The starting design was an antibody Fv directed against a ParB N-terminal domain-containing protein from Actinomycetes. All structures and binding effects described here were inferred by computation, not observed.

Target sequence: MSQREFFQFLAYRWDVTKAQQIAATLPVHRFDPQPWFGWLNAVALNEEHISTVDLDRPIIAVRLREAEGNAMIIDGWHRIARAQREGVTALPIVVLSEDQEYQVRIFGGDKPGKHGS

Starting design: VH: QVQLVQSGGEVKKPGASVKVSCKASGYTSKNSFISWVRQAPGQGLEWMGWIHLAFGVTKYAQKVQGRVSMTIDTHTSTANMELRSLRSDDTAVYYCAKTKQYDILDDDYDDEYVWGQGTTVTVSS VL: DVVMTQSPLSLPVTLGQPASISCRSSQSLVRSNGNTYLSWFQQRPGQSPRRLIYKASNRASGVPDRFSGSGSGTDFTLKISRVEAEDVGVYYCMQDLQIPYTFGGGTKVEIK

This is the structural model for those sequences.
Amino acid sequence: MSQREFFQFLAYRWDVTKAQQIAATLPVHRFDPQPWFGWLNAVALNEEHISTVDLDRPIIAVRLREAEGNAMIIDGWHRIARAQREGVTALPIVVLSEDQEYQVRIFGGDKPGKHGS
Amino acid sequence: QVQLVQSGGEVKKPGASVKVSCKASGYTSKNSFISWVRQAPGQGLEWMGWIHLAFGVTKYAQKVQGRVSMTIDTHTSTANMELRSLRSDDTAVYYCAKTKQYDILDDDYDDEYVWGQGTTVTVSS
Amino acid sequence: DVVMTQSPLSLPVTLGQPASISCRSSQSLVRSNGNTYLSWFQQRPGQSPRRLIYKASNRASGVPDRFSGSGSGTDFTLKISRVEAEDVGVYYCMQDLQIPYTFGGGTKVEIK
């Protein structure tokens, strides 16, 4: 584990590397990104990365207990942006349960901040 | 049944600010957006922005970007829209509306859209 | 953003006669699940909008059966089989496929 990926949004931060490890054991579903294109302006994107991402790598979403099980995409926003540009209507996705989300949550909600806590 | 009740109408001068509130009664689900839509006299419906009830994420229409703030007070179940630096062409009826968030794996769309009663904002010198 | 275009802008009608309103979207409103995400709203004078049709062709609860919606892809129609006096108002199409949900320019229905 030479490098870890993180995703931070609002007051939450997640360990994406750990989420990817959990996701490898879970079913892959079909995801239609089209309703989510409106979210692209609310997340930080590197425009140069959009054309280089692998659309076959599953998107990772997590279900938040504080949001009544609503999902947040924590890995794959560049793939969604590429799907918008290319008219792709199906992407692979894995969804972590609320308990799995809490395991990969670094801080946010009722999980206090600070690495190493 | 969910109802959206908005604050009362206001008369403002150019350069002032207005805050319109939208309170949900009987509402408990955070799987929704509040959209703000305005309608100038004799004109069509113009989308101003949305806010997600669970995450507080906002997106504003470009025409009002920089002048508008949308917030949620979850304690009081109240959405607020503030429009600053008012101009005469901001005169309109302002509506809040609740719309459904699509689930990440399913597309379960209900047929209930809920609109507030509207709040008239008049901007005159 | 998805652009919605309505026609006509004004529609004078005779009581008891049919009326038809057209709406076009700048992109397909069909999702991969096969559903089409187009709603029709009625705004009577002095009132908030009320949804008549969802998913292109389904009547919302309490909407009279004289209202029907049709179309798919990018071209849509709202029909009123026999216009009644209470049908006066402005009708809007709206796409609800992706946020921001956007409206057509409206069609004003008047009794002539």

Numbering is sequential along each chain, and binder residues are marked heavy or light. In CDR-H3, heavy Ile104 and Leu105 lay on a largely hydrophobic surface, beside a salt bridge made by heavy Asp103. CDR-H2 covered the region around target Trp39, Leu64 and Met72, while the light chain met target Arg30, Asp32, Gln34 and Pro35. Each variant was made from the template, meaning the best design so far.

## Variant 1: heavy 103 and 104

Heavy p.Asp103Trp and p.Ile104Met replaced the acid paired with target Arg63 and the isoleucine nestled among target Phe31, Trp36, Ala61, Ala71, Ile73 and Ile93. The pair was predicted to weaken binding greatly and was dropped. No reliable pose emerged, so lost charge pairing and poorer fit were only plausible explanations.

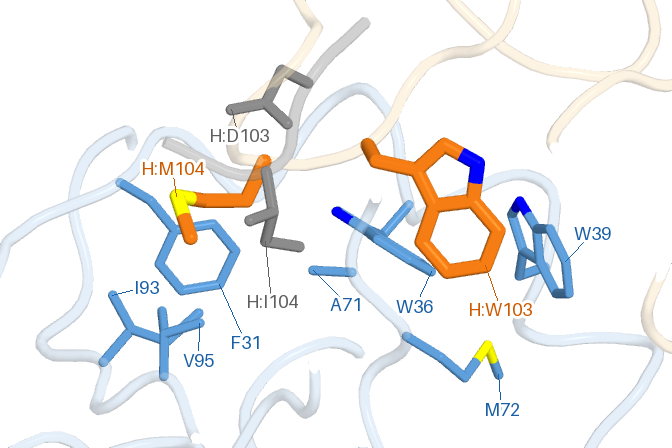
Heavy p.Asp103Trp and p.Ile104Met, with old side chains gray, new ones orange, and target residues including Phe31, Trp36 and Ile93 blue. Each close-up shows one of several predicted models, with close polar atoms joined by dashes; the discussion ignores those that don't recur across predictions.

## Variant 2: heavy 30 and 31

Heavy p.Lys30His and p.Asn31Thr changed a lysine that grazed target Glu66 and Glu68 and an asparagine resting on target Asn70. Predicted binding was essentially unchanged, and the template stayed. Heavy His30 still brushed Glu68, and heavy Thr31 made a backbone hydrogen bond with Asn70. Packing gains and losses elsewhere may have cancelled.

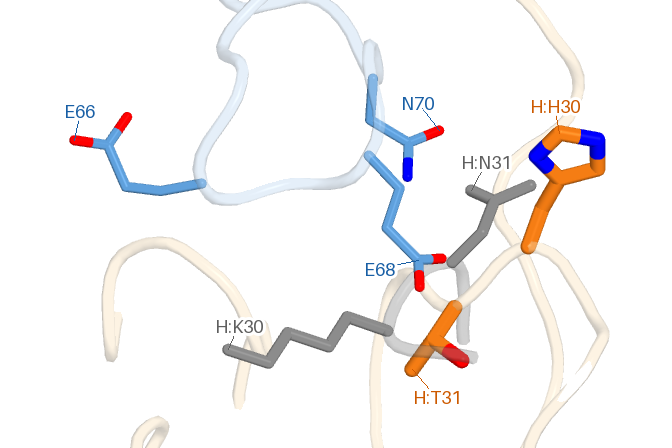
Heavy p.Lys30His and p.Asn31Thr beside target Glu66, Glu68 and Asn70.

## Variant 3: heavy 103

Heavy p.Asp103Trp alone removed the salt bridge to target Arg63. The calculation disfavored it, and it was discarded. The pose was uncertain, but a bulky neutral indole probably could not replace the charge pair. The penalty was smaller than in variant 1, suggesting that methionine had done additional harm there.

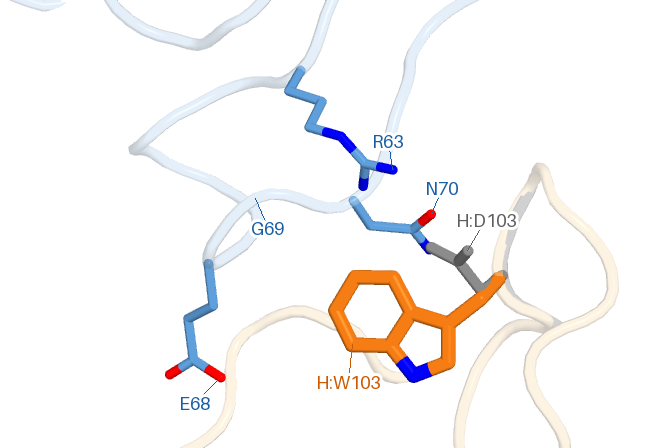
Heavy p.Asp103Trp with target Arg63, Glu68 and Asn70.

## Variant 4: heavy 104 and 105

Heavy p.Ile104Met and p.Leu105Gly altered the isoleucine in the target's Phe31 and Trp36 patch and the leucine against target His29 and Val95. This variant was expected to be a much weaker binder and was not kept. It could not be placed with confidence. Flexible methionine and side-chain-free glycine probably filled this surface poorly, though their effects could not be separated.

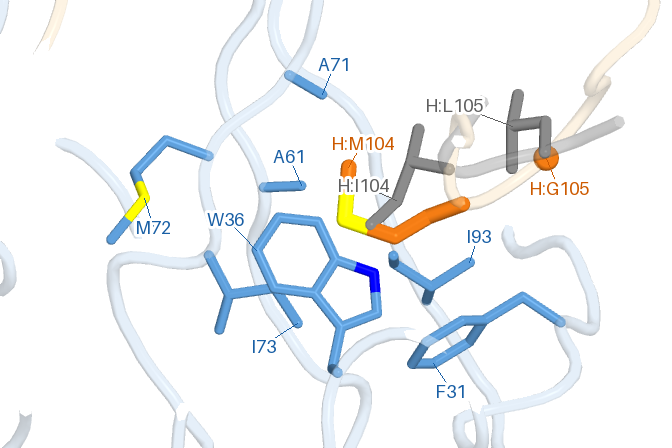
Heavy p.Ile104Met and p.Leu105Gly near target Phe31, Trp36, Ile73 and Ile93.

## Variant 5: heavy 54

Heavy p.Ala54Tyr enlarged a residue that had touched only target Ala67. It was predicted to strengthen binding, and the variant became the template. The tyrosine lay against target Tyr12 and Glu66 and hydrogen-bonded to Tyr12, while heavy Val57 traded target Leu10 for Ala42. The ring probably helped by covering surface beyond alanine's reach.

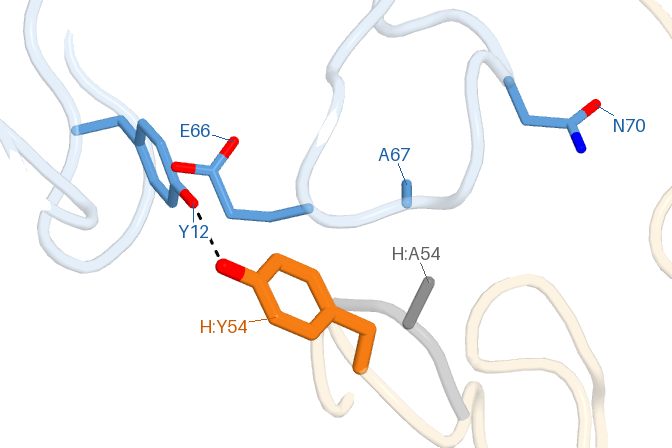
Heavy p.Ala54Tyr with target Tyr12, Glu66 and Ala67.

## Variant 6: heavy 33 and light 97

Heavy p.Phe33Tyr and light p.Leu97Phe changed residues leaning on target Trp39 and Gln34, respectively. Together they were predicted to stabilize the complex, and both were carried forward. Heavy Tyr33 hydrogen-bonded to Trp39 and light Phe97 made a backbone hydrogen bond with Gln34, although light Ser32 lost its bond to target Asp32. The new polar contacts may have helped, but this variant isolated neither substitution.

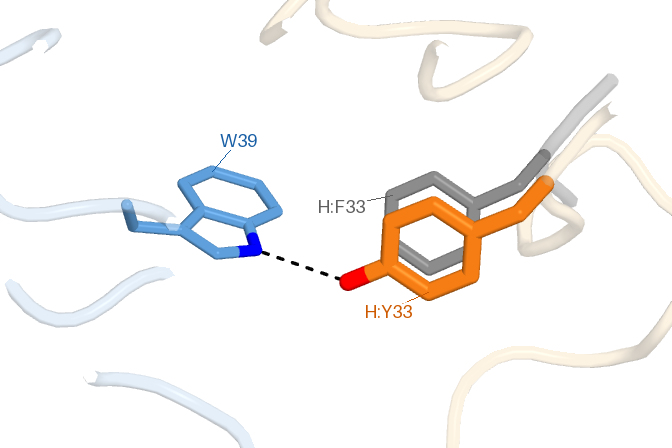
Heavy p.Phe33Tyr beside target Trp39.

## Variant 7: heavy 102, light 37 and 99

Heavy p.Tyr102Pro came with light p.Tyr37Gln and p.Ile99His. Heavy Tyr102 had rested on target Pro35, light Tyr37 had no lasting contact, and light Ile99 skimmed target Gly38. The calculation favored the set, which entered the template. Heavy Pro102 only grazed target Asn70, the light substitutions added no contacts, and light Arg31 lost its salt bridge to target Asp32. The contacts did not explain the gain; proline may have stiffened CDR-H3 usefully.

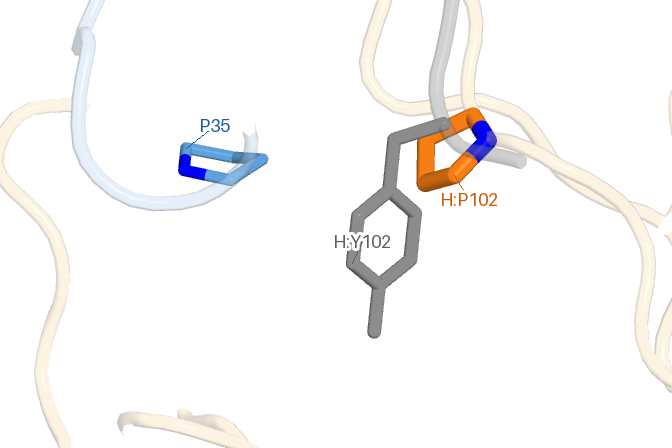
Heavy p.Tyr102Pro beside target Pro35.

## Variant 8: heavy 28

Heavy p.Thr28Val changed a CDR-H1 residue with no persistent target contact. The calculation was indifferent, and threonine stayed. Valine did not engage the target either, which probably explained why exchanging a hydroxyl for a methyl mattered little.

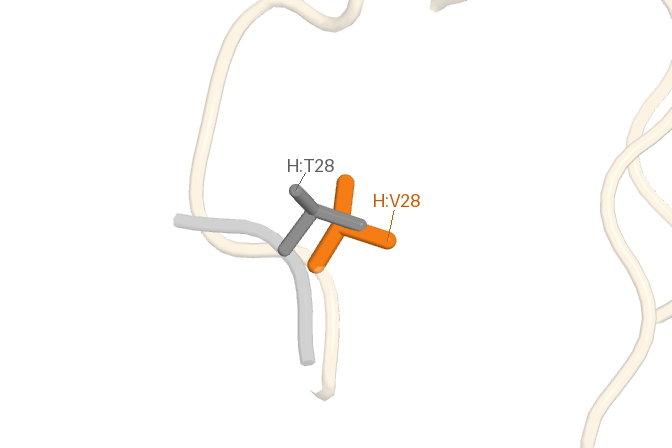
Heavy p.Thr28Val, with no target residue close enough to draw.

## Variant 9: light 36

Light p.Thr36Ser trimmed a CDR-L1 residue that had no steady hold on the target. Predicted binding held level, so the template stood. Serine also stayed clear. Light Arg31 regained its salt bridge to target Asp32 and light Phe97 settled against target Gln34, without evident benefit.

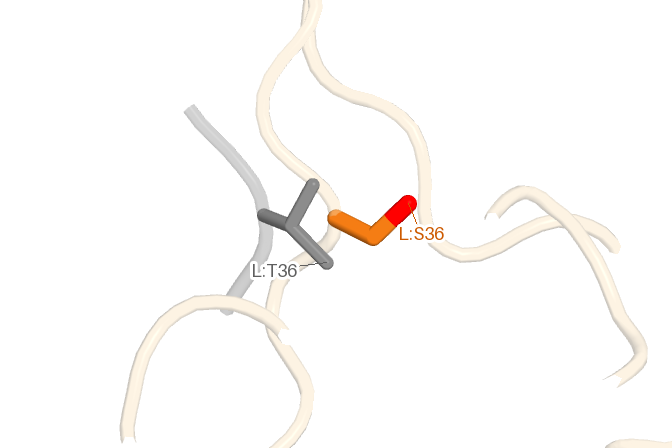
Light p.Thr36Ser, with no target residue within drawing range.

## Variant 10: heavy 53, 101 and 112

Heavy p.Leu53Val, p.Gln101Glu and p.Glu112Gly were combined. Of the old residues, only heavy Gln101 had engaged the target, hydrogen-bonding to its Asn70. The variant was expected to bind about as well as the template and was not adopted. Heavy Glu101 kept that bond and added packing against target Trp36, while the other positions remained uninvolved. Glutamate's similar shape probably made the exchange tolerable.

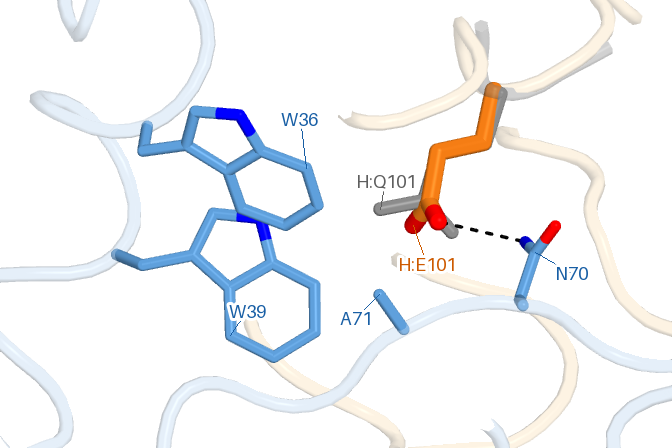
Heavy p.Gln101Glu among target Trp36, Trp39 and Asn70.

## Variant 11: heavy 54 and 55

Heavy p.Tyr54Ile and p.Phe55Met replaced adjacent aromatics. The tyrosine had contacted target Tyr12, Glu66 and Ala67, and the phenylalanine target Phe9, Leu10, Trp39, Leu64 and Met72. The pair was predicted to destabilize the complex severely and was rejected. Heavy Ile54 retained only Ala67, heavy Met55 lost Leu64 and Met72, and heavy Gln101 lost its bond to target Asn70. Broad rings apparently filled this region better than aliphatic chains.

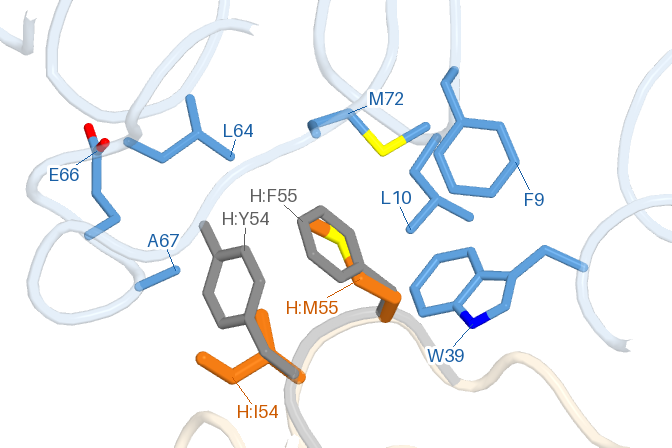
Heavy p.Tyr54Ile and p.Phe55Met with target Phe9, Trp39, Leu64, Ala67 and Met72.

## Variant 12: light 97

Light p.Phe97Leu restored the starting residue where phenylalanine had made a backbone hydrogen bond with target Gln34. Predicted stability scarcely moved, and phenylalanine was retained. Leucine kept the bond, as might be expected of a main-chain interaction, and also lay against Gln34. This hinted that heavy Tyr33 had mattered more in variant 6, though the background had since changed.

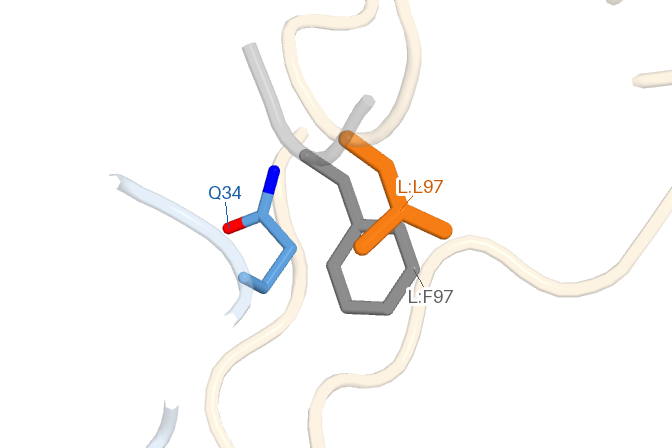
Light p.Phe97Leu beside target Gln34.

## Variant 13: heavy 55

Heavy p.Phe55Asp put an acid in place of the ring seated among target Phe9, Leu10, Trp39, Leu64 and Met72. It was strongly disfavored by the calculation and was dropped. Aspartate reached only Leu10 and Trp39, and heavy Tyr54, Lys59 and Gln101 also lost contacts. A short, charged side chain in this greasy site probably sacrificed packing and paid to shed water.

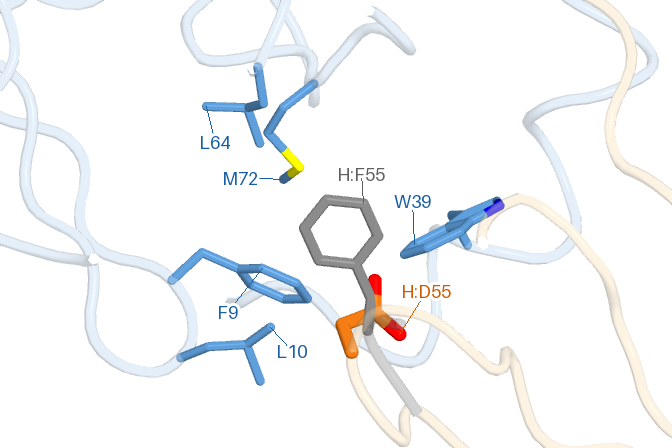
Heavy p.Phe55Asp among target Phe9, Leu10, Trp39, Leu64 and Met72.

## Variant 14: heavy 33 and 53

Heavy p.Tyr33Lys and p.Leu53Val replaced the tyrosine hydrogen-bonded to target Trp39 and a leucine without regular target contact. The variant was expected to be a stronger binder and became the template. Neither new residue touched the target consistently. Elsewhere, heavy Tyr27 met target Glu68, and heavy Lys30 gained target Ala67 and the Glu66 backbone, while heavy Ser29, Tyr54 and Gln101 lost contacts. CDR-H1 may have resettled, but the contacts gave no clear explanation. The valine had also appeared in the neutral variant 10, which pointed toward the lysine without isolating it.

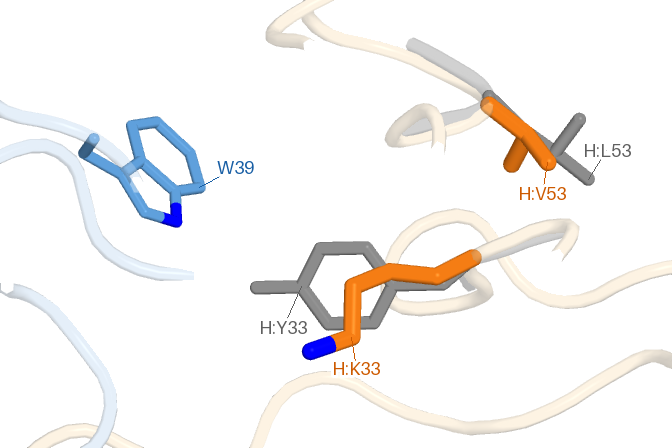
Heavy p.Tyr33Lys and p.Leu53Val with target Trp39.

## Variant 15: heavy 54 and light 97

Heavy p.Tyr54Phe removed the hydroxyl bonded to target Tyr12, and light p.Phe97Tyr added one to the ring against target Gln34. The calculation showed no real preference, and the template remained. Heavy Phe54 lost the bond but still covered target Glu66 and Ala67, and light Tyr97 kept the backbone bond with Gln34. At heavy 54, the ring seemed to matter more than its hydroxyl.

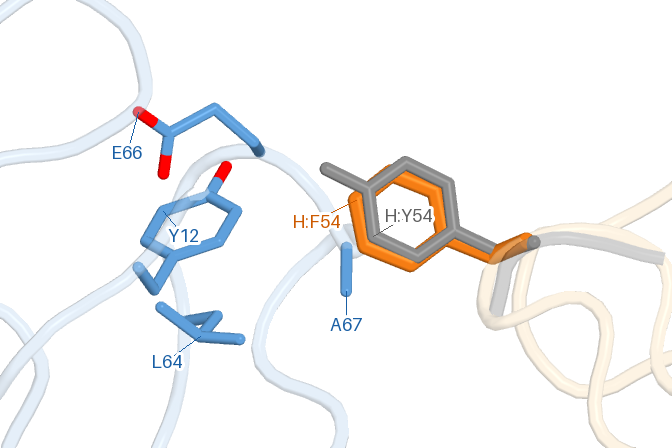
Heavy p.Tyr54Phe with target Tyr12, Glu66 and Ala67.

## The final design

Variant 14 was the best overall and was predicted to bind far more strongly than the start, with a confidently modelled interface. Relative to the start, it carried heavy p.Phe33Lys, p.Leu53Val, p.Ala54Tyr and p.Tyr102Pro, and light p.Tyr37Gln, p.Leu97Phe and p.Ile99His.

Final design: VH: QVQLVQSGGEVKKPGASVKVSCKASGYTSKNSKISWVRQAPGQGLEWMGWIHVYFGVTKYAQKVQGRVSMTIDTHTSTANMELRSLRSDDTAVYYCAKTKQPDILDDDYDDEYVWGQGTTVTVSS VL: DVVMTQSPLSLPVTLGQPASISCRSSQSLVRSNGNTQLSWFQQRPGQSPRRLIYKASNRASGVPDRFSGSGSGTDFTLKISRVEAEDVGVYYCMQDFQHPYTFGGGTKVEIK

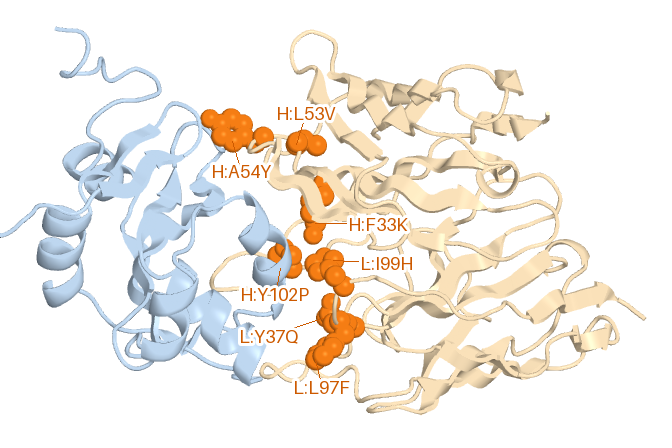
The whole final complex, with the target pale blue, the binder pale orange and side chains that differ from the start as orange spheres.

## What the target wanted

The predictions favored covering two hydrophobic patches. One took an aromatic ring at heavy 55, against target Phe9, Leu10, Trp39, Leu64 and Met72, with a second ring at heavy 54 over target Glu66 and Ala67. The other took branched aliphatic residues at heavy 104 and 105, around target Phe31, Trp36, Ile93 and Val95, beside an acid at heavy 103 for target Arg63.

Light 97 bonded through the backbone and tolerated leucine or an aromatic, and heavy 33 did not need a ring. Lysine there and proline at heavy 102 were favored, but only tested alongside other substitutions. The calculations argued against an acid at heavy 55, removing both rings at heavy 54 and 55, tryptophan at heavy 103, and the combinations that made heavy 104 and 105 more flexible.